Client: The target is a DUF3168 domain-containing protein: MSYLPIYKTLKQSPAVVAILGAEPRVYEDIAPVGATVPYVVWQDLGGKSLNYVDNMPADNDDVMYQLKVYDTNAERASEVRSVVRKALELYCYILNPRISGVDPPTKQYFRGFDASWIHEA

The starting nanobody, numbered sequentially, is: QVQLVESGGGLVQAGGSLRLSCAASGSIGDEYVEGWYRQAPGKQRELVAAILSKGSTFYADSVKGRFTLSRDNAKNTVYLQMNSLKPEDTAVYYCNVADDNDYWGQGTQVTVSS

Computed backbone of the complex, before any changes:
Amino acid sequence: MSYLPIYKTLKQSPAVVAILGAEPRVYEDIAPVGATVPYVVWQDLGGKSLNYVDNMPADNDDVMYQLKVYDTNAERASEVRSVVRKALELYCYILNPRISGVDPPTKQYFRGFDASWIHEA
Amino acid sequence: QVQLVESGGGLVQAGGSLRLSCAASGSIGDEYVEGWYRQAPGKQRELVAAILSKGSTFYADSVKGRFTLSRDNAKNTVYLQMNSLKPEDTAVYYCNVADDNDYWGQGTQVTVSS
């Protein structure tokens, strides 16, 4: 299980809560069967030390994650991605700003991004 | 910072229509959600309809097909057109704008008599 505070951080955003609910529909790794759209799934992509170039020990490793918004409407998935990304913008560096497609099993659109979590010492 | 003025509530017979208005003043950021919630006595407040800053909408299942949310950007006003009203739509309706902060109107009563 990842210890990234994605759920907690998104729950603090009034805009996210307005769309995804007060206990927001934000899930690690997999959503419940039949989850109400839109919903968010995120997954830990692992970490990497960024300090090797300057030969200094890192206080924390960067931890990368992928976040996807699923919806039956592609445009709405993209707009919800923007709301979610803004809610995280103080806590992340964007690595890949646009991930898009259709999930074959559910035939839902997804719109997402890859990011690195910024740790506060 | 953002102030919301609601209007358009009232008493209507089942099958009737009402149009709620929410005029916003003040400064709103780039990524925000505007919409309507409602709360009936003894129930939790629930989302009715929302519109995102770029225009996408979503609706509670209970109102889908009967209610339409629209925005007039020139007037900074969001409208909720409520058609085919049912007694179970009776509630206090609240306008909401959510960005980094959460702004609420004071509510307007909608009562649908059978």

Consultant: Every structure and binding outcome here is a computed prediction, not a measurement.

Client: In the first trial, the binder has isoleucine in place of Leu52, threonine in place of Ser56, tyrosine in place of Thr57 and threonine in place of Asp102. What does that do to affinity?

Consultant: It sharply reduces predicted affinity, so the starting design remains the reference, our best so far. Originally, the three CDR2 residues cover target Ile19, Arg76 and Glu79 through packing and hydrogen bonds, while Asp102 in CDR3 meets target Pro14. The variant has no reliable pose, and no single mutation can be blamed.

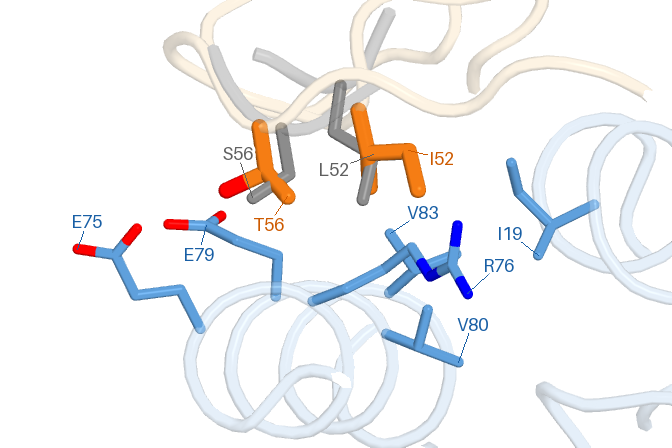
Isoleucine in place of Leu52 and threonine in place of Ser56, with old side chains gray, new ones orange, and target residues including Ile19, Arg76 and Glu79 blue. Dashes in these pictures mark polar contacts in a single prediction; the text counts only contacts that most of the models share.

Client: Do arginine in place of Lys54, valine in place of Ala98, serine in place of Asp99 and aspartate in place of Asn101 weaken the interaction?

Consultant: Yes, the modelled interaction weakens. Arg54 adds a salt bridge to target Glu79 and a hydrogen bond to Ser82. However, binder position 99 loses its backbone hydrogen bond to target Ala15, and binder Glu31 leaves target Lys86. Those losses may outweigh the gains.

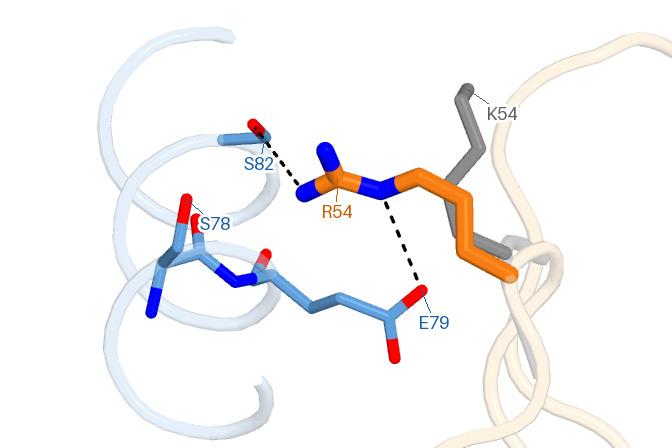
Arginine in place of Lys54, with target Ser78, Glu79 and Ser82.

Client: Is binding gained or reduced with isoleucine in place of Glu31?

Consultant: Gained, in the prediction, and this becomes the reference. Glutamate at this CDR1 position rests only against target Lys86, whereas isoleucine also reaches Ser82 and Val83. A branched hydrocarbon probably suits this stretch of helix because it can cover the valine and the nonpolar stem of the lysine.

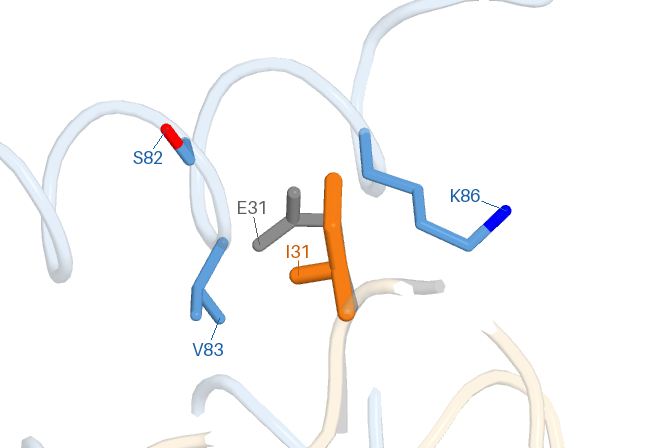
Isoleucine in place of Glu31, with target Ser82, Val83 and Lys86.

Client: With glutamine in place of Ile31, would the binder hold on more firmly?

Consultant: No, it is expected to hold less firmly. Glutamine keeps only the contact with target Lys86, as glutamate does. Since both trail isoleucine, nonpolar packing seems to matter more here than simply removing a charge.

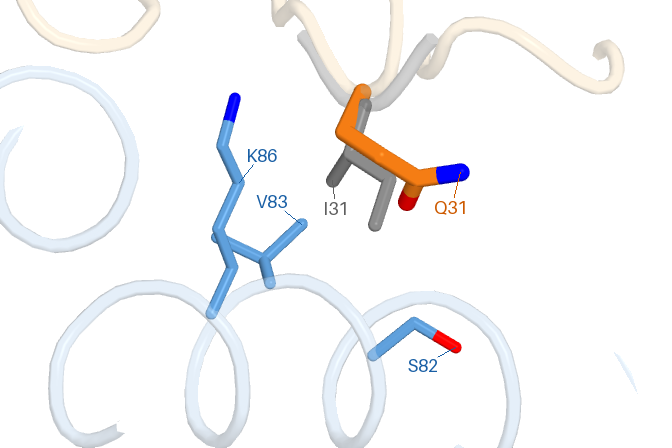
Glutamine in place of Ile31, with target Ser82, Val83 and Lys86.

Client: Can a variant with threonine in place of each of Ile31, Gly55 and Ser56, plus glutamate in place of Phe58, out-bind the reference?

Consultant: No, its predicted binding falls far short, with no dependable pose. In the reference, binder Phe58 lies against target Ile19, Pro38, Arg76 and Val80, and binder Ser56 hydrogen-bonds to target Glu79. Burying a charge among those largely nonpolar neighbours of position 58 could be costly, but the mutations' effects cannot be separated.

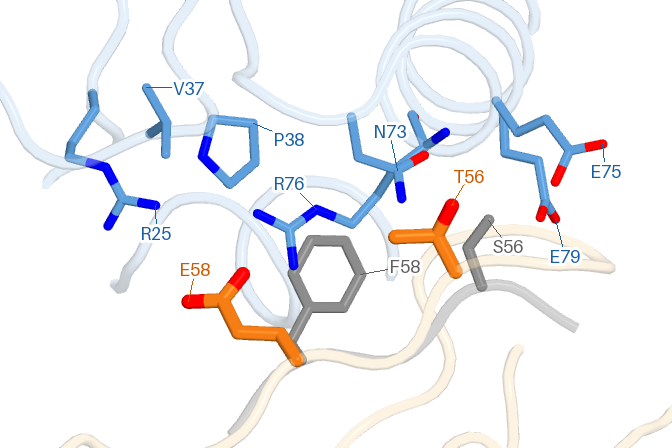
Glutamate in place of Phe58 and threonine in place of Ser56, overlaid on the earlier pose with target Pro38, Arg76 and Glu79.

Client: What does glycine in place of Lys54 do to affinity?

Consultant: It leaves computed affinity about the same, and the reference keeps lysine. Glycine gives up packing against target Glu79 but retains the backbone hydrogen bond, and binder Gly55 adds another. The lysine side chain therefore looks dispensable.

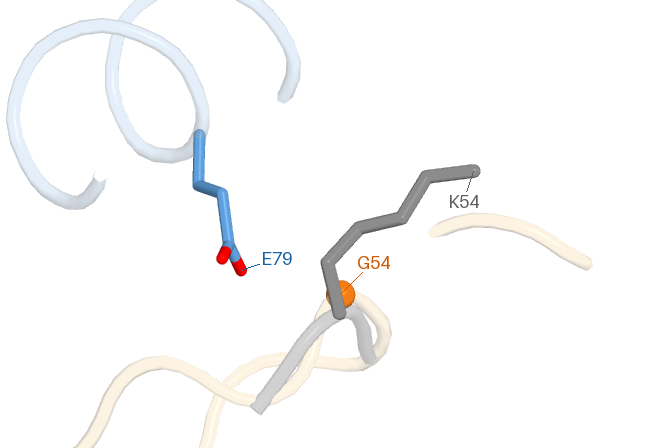
Glycine in place of Lys54, with target Glu79.

Client: Do phenylalanine in place of Val33 and threonine in place of Phe58 weaken the interaction?

Consultant: Yes, the predicted interaction weakens greatly, and the binder cannot be placed with confidence. Val33 in CDR1 normally sits against target Ala15, Ala18 and Ile19. A ring may crowd that helix, while threonine may cover too little of the patch under binder Phe58. Either or both could be responsible.

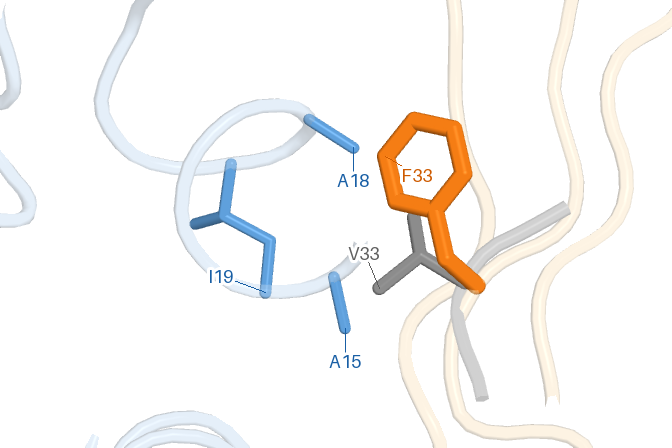
Phenylalanine in place of Val33, overlaid on the earlier pose with target Ala15, Ala18 and Ile19.

Client: Is binding gained or reduced with arginine in place of Asp100?

Consultant: Neither; modelled binding is essentially unchanged, and the reference stands. Aspartate at this CDR3 position forms a salt bridge with target Lys86. Arginine puts a like charge beside that lysine but pairs with target Glu89, so the effects plausibly balance.

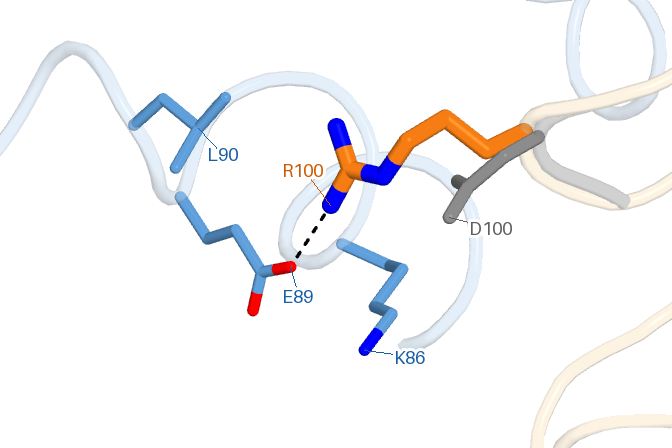
Arginine in place of Asp100, with target Lys86, Glu89 and Leu90.

Client: With arginine in place of Gly55 and tryptophan in place of Asp100, would the binder grip more firmly?

Consultant: No, far less firmly, by prediction. Arg55 forms a salt bridge with target Glu79, and Trp100 lies against target Lys86, Glu89 and Leu90. Meanwhile, the salt bridge to Lys86 disappears and binder Lys54 loses its hold on Glu79. Replacing a flexible glycine may strain the CDR2 turn, though the contacts alone do not explain so large a drop.

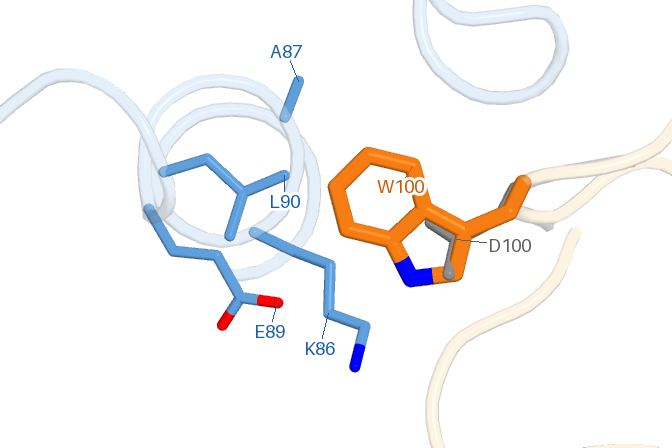
Tryptophan in place of Asp100, with target Lys86, Glu89 and Leu90.

Client: Can a variant with tyrosine in place of Ser53 and glycine in place of Lys54 out-bind the reference?

Consultant: Yes, it is predicted to, and both mutations carry forward. Ser53 only grazes target Glu79, whereas tyrosine lies along Glu79, Ser82 and Val83 and hydrogen-bonds to Ser82. Binder Gly54 makes little contact here and is neutral in its own trial, so the gain probably comes from tyrosine, which offers both a broad ring and a hydroxyl.

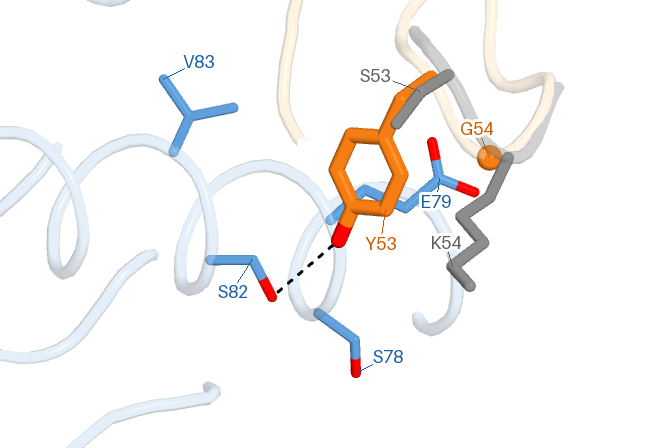
Tyrosine in place of Ser53 and glycine in place of Lys54, with target Glu79, Ser82 and Val83.

Client: What happens to affinity with tyrosine in place of both Ser56 and Asn101?

Consultant: Predicted affinity drops steeply. Tyr56 touches target Glu75, Arg76 and Glu79 but lacks serine's hydrogen bonds to Glu79. Binder position 101 only brushes target Pro14 either way. That points to the lost hydrogen bonds, although this trial does not isolate them.

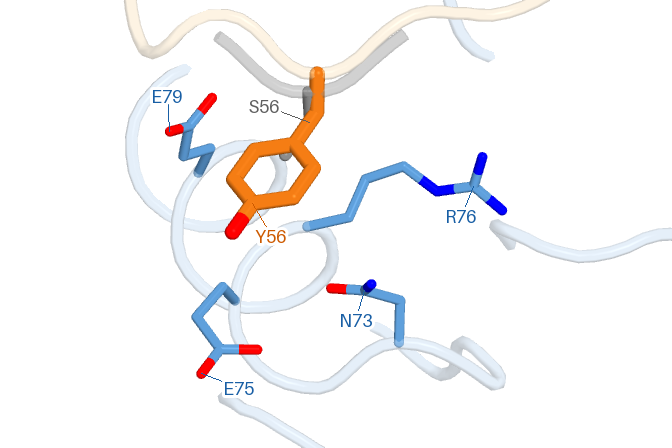
Tyrosine in place of Ser56, with target Glu75, Arg76 and Glu79.

Client: Do alanine in place of Leu52 and tryptophan in place of Tyr53 weaken the interaction?

Consultant: Yes, the computed interaction is much weaker. Alanine loses leucine's packing against target Ile19 and Val80. Tryptophan, despite its size, only skims the target helix and makes no hydrogen bond to Ser82. Both positions lose contact, so both may contribute.

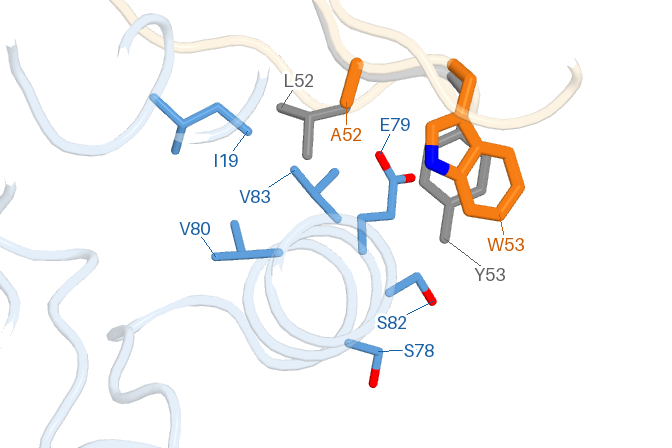
Alanine in place of Leu52 and tryptophan in place of Tyr53, with target Ile19, Glu79, Val80 and Ser82.

Client: Is binding gained or reduced with serine in place of Gly29, histidine in place of Phe58, aspartate in place of Asn101 and serine in place of Asp102?

Consultant: Gained, according to the prediction, and all four enter the reference. Ser29 adds a hydrogen bond to target Lys86, where glycine has no lasting contact, and binder Asp99 recovers its backbone bond to target Ala15. His58 keeps target Ile19 but not Arg76, and Ser102 still meets target Pro14. The hydrogen bonds may outweigh some packing lost elsewhere, but no single mutation earns the credit.

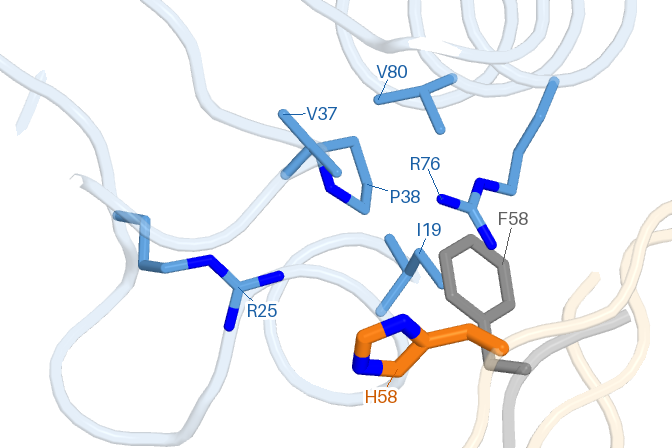
Histidine in place of Phe58, with target Ile19, Pro38 and Arg76.

Client: With lysine in place of Leu52, would the binder hold on more firmly?

Consultant: No, its expected hold is far weaker, and no credible pose emerges. Leu52 nestles among target Ile19, Arg76, Glu79 and Val80. Lysine would probably bury a positive charge against the hydrophobic members of that group.

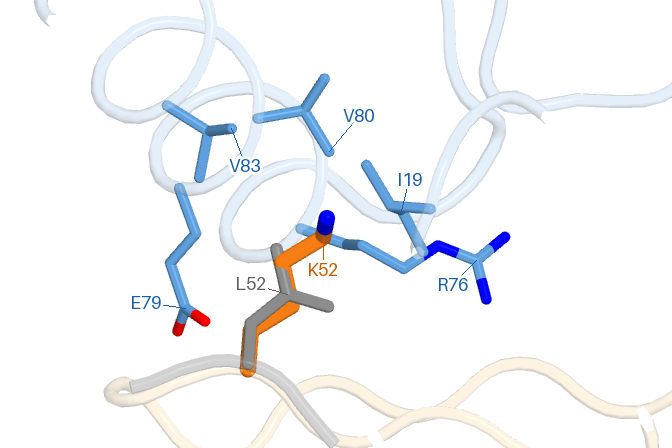
Lysine in place of Leu52, overlaid on the earlier pose with target Ile19, Arg76, Glu79 and Val80.

Client: Can the variant with tryptophan in place of Val33 out-bind the reference?

Consultant: No, predicted binding falls far short, and its placement is uncertain. Valine sits directly against target Ala15 and Ala18. Those short side chains let the helix come close, probably leaving no room for a bulky ring, which also fits the trial containing phenylalanine here.

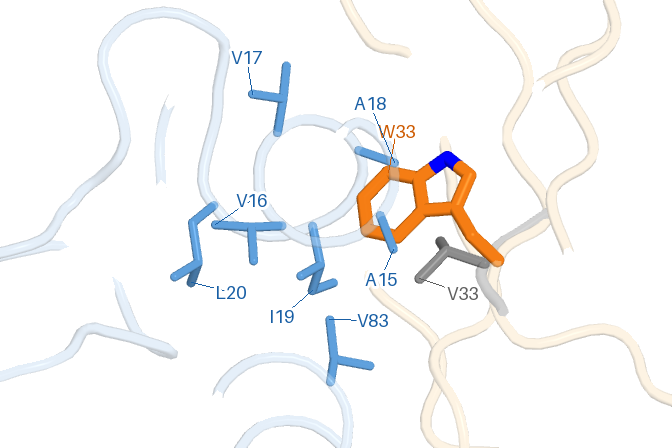
Tryptophan in place of Val33, overlaid on the earlier pose with target Ala15, Ala18 and Ile19.

Client: What does methionine in place of Leu52 do to affinity?

Consultant: It reduces modelled affinity. Methionine keeps contact with target Ile19, Glu79 and Val80 but loses Arg76. Being hydrophobic is apparently not enough, and leucine's branched, less flexible shape may fit better.

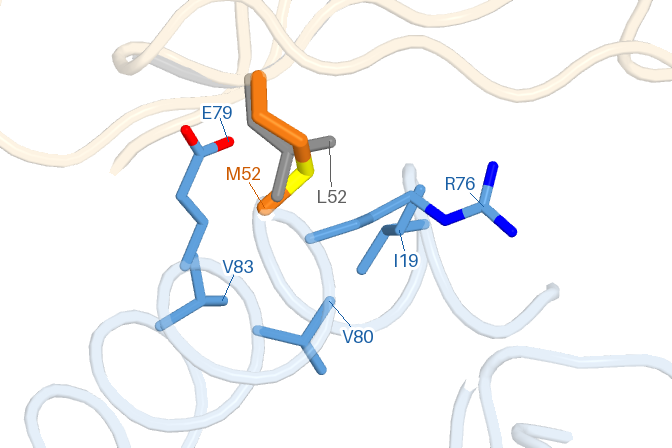
Methionine in place of Leu52, with target Ile19, Arg76, Glu79 and Val80.

Client: Does phenylalanine in place of both Leu52 and His58 weaken the interaction?

Consultant: Yes, the predicted interaction weakens severely, leaving no trustworthy pose. Both reference residues touch target Ile19. Earlier references accommodate Phe58, so crowding at binder position 52 is the likelier cause, though that mutation is not tested alone.

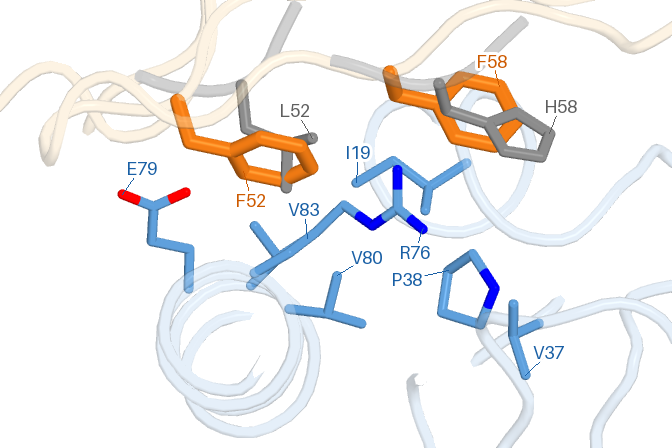
Phenylalanine in place of Leu52 and His58, overlaid on the earlier pose with target Ile19, Arg76 and Val80.

Client: Which design is best overall?

Consultant: The reference from the thirteenth trial, which has a confidently modelled interface and is predicted to bind far better than the start. It carries Ser29, Ile31, Tyr53, Gly54, His58, Asp101 and Ser102, and its sequence is: QVQLVESGGGLVQAGGSLRLSCAASGSISDIYVEGWYRQAPGKQRELVAAILYGGSTHYADSVKGRFTLSRDNAKNTVYLQMNSLKPEDTAVYYCNVADDDSYWGQGTQVTVSS

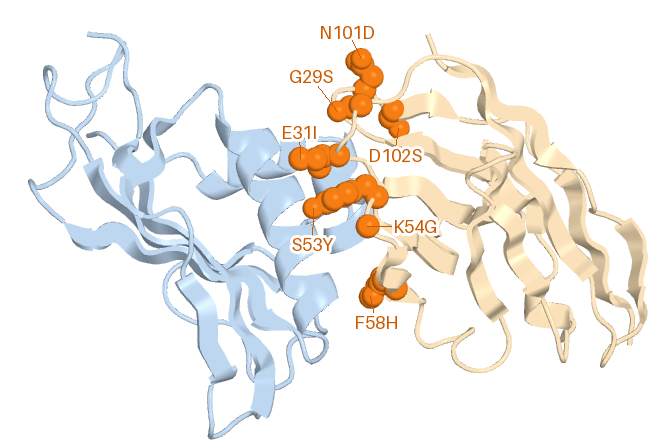
The whole final complex, with the target pale blue, the binder pale orange and side chains that differ from the start as orange spheres.

Client: What does this target want from a binder?

Consultant: The predictions favor closely fitted nonpolar side chains against its helices, surrounded by hydrogen bonds. On the binder, that means leucine at 52 against target Ile19 and Val80, compact valine at 33 against target Ala15 and Ala18, and isoleucine at 31 against target Val83 and Lys86. Tyrosine suits position 53, where it bonds to target Ser82, and a histidine or phenylalanine ring at 58 covers target Ile19.

The favored design also keeps binder Ser56 and the Gly54 and Thr57 backbones bonded to target Glu79 and Arg76, binder Asp99's backbone bonded to target Ala15, and binder Ser29 and Asp100 engaging target Lys86. Position 54 needs no long side chain, and 100 tolerates either charge.

The predictions argue against bulk at 33, glutamate or glutamine at 31, and a charge or different shape at 52. Replacing Gly55 or Ser56 also looks risky, though that evidence comes only from combined mutations. Added contacts do not reliably improve predicted binding when existing hydrogen bonds are lost along the way.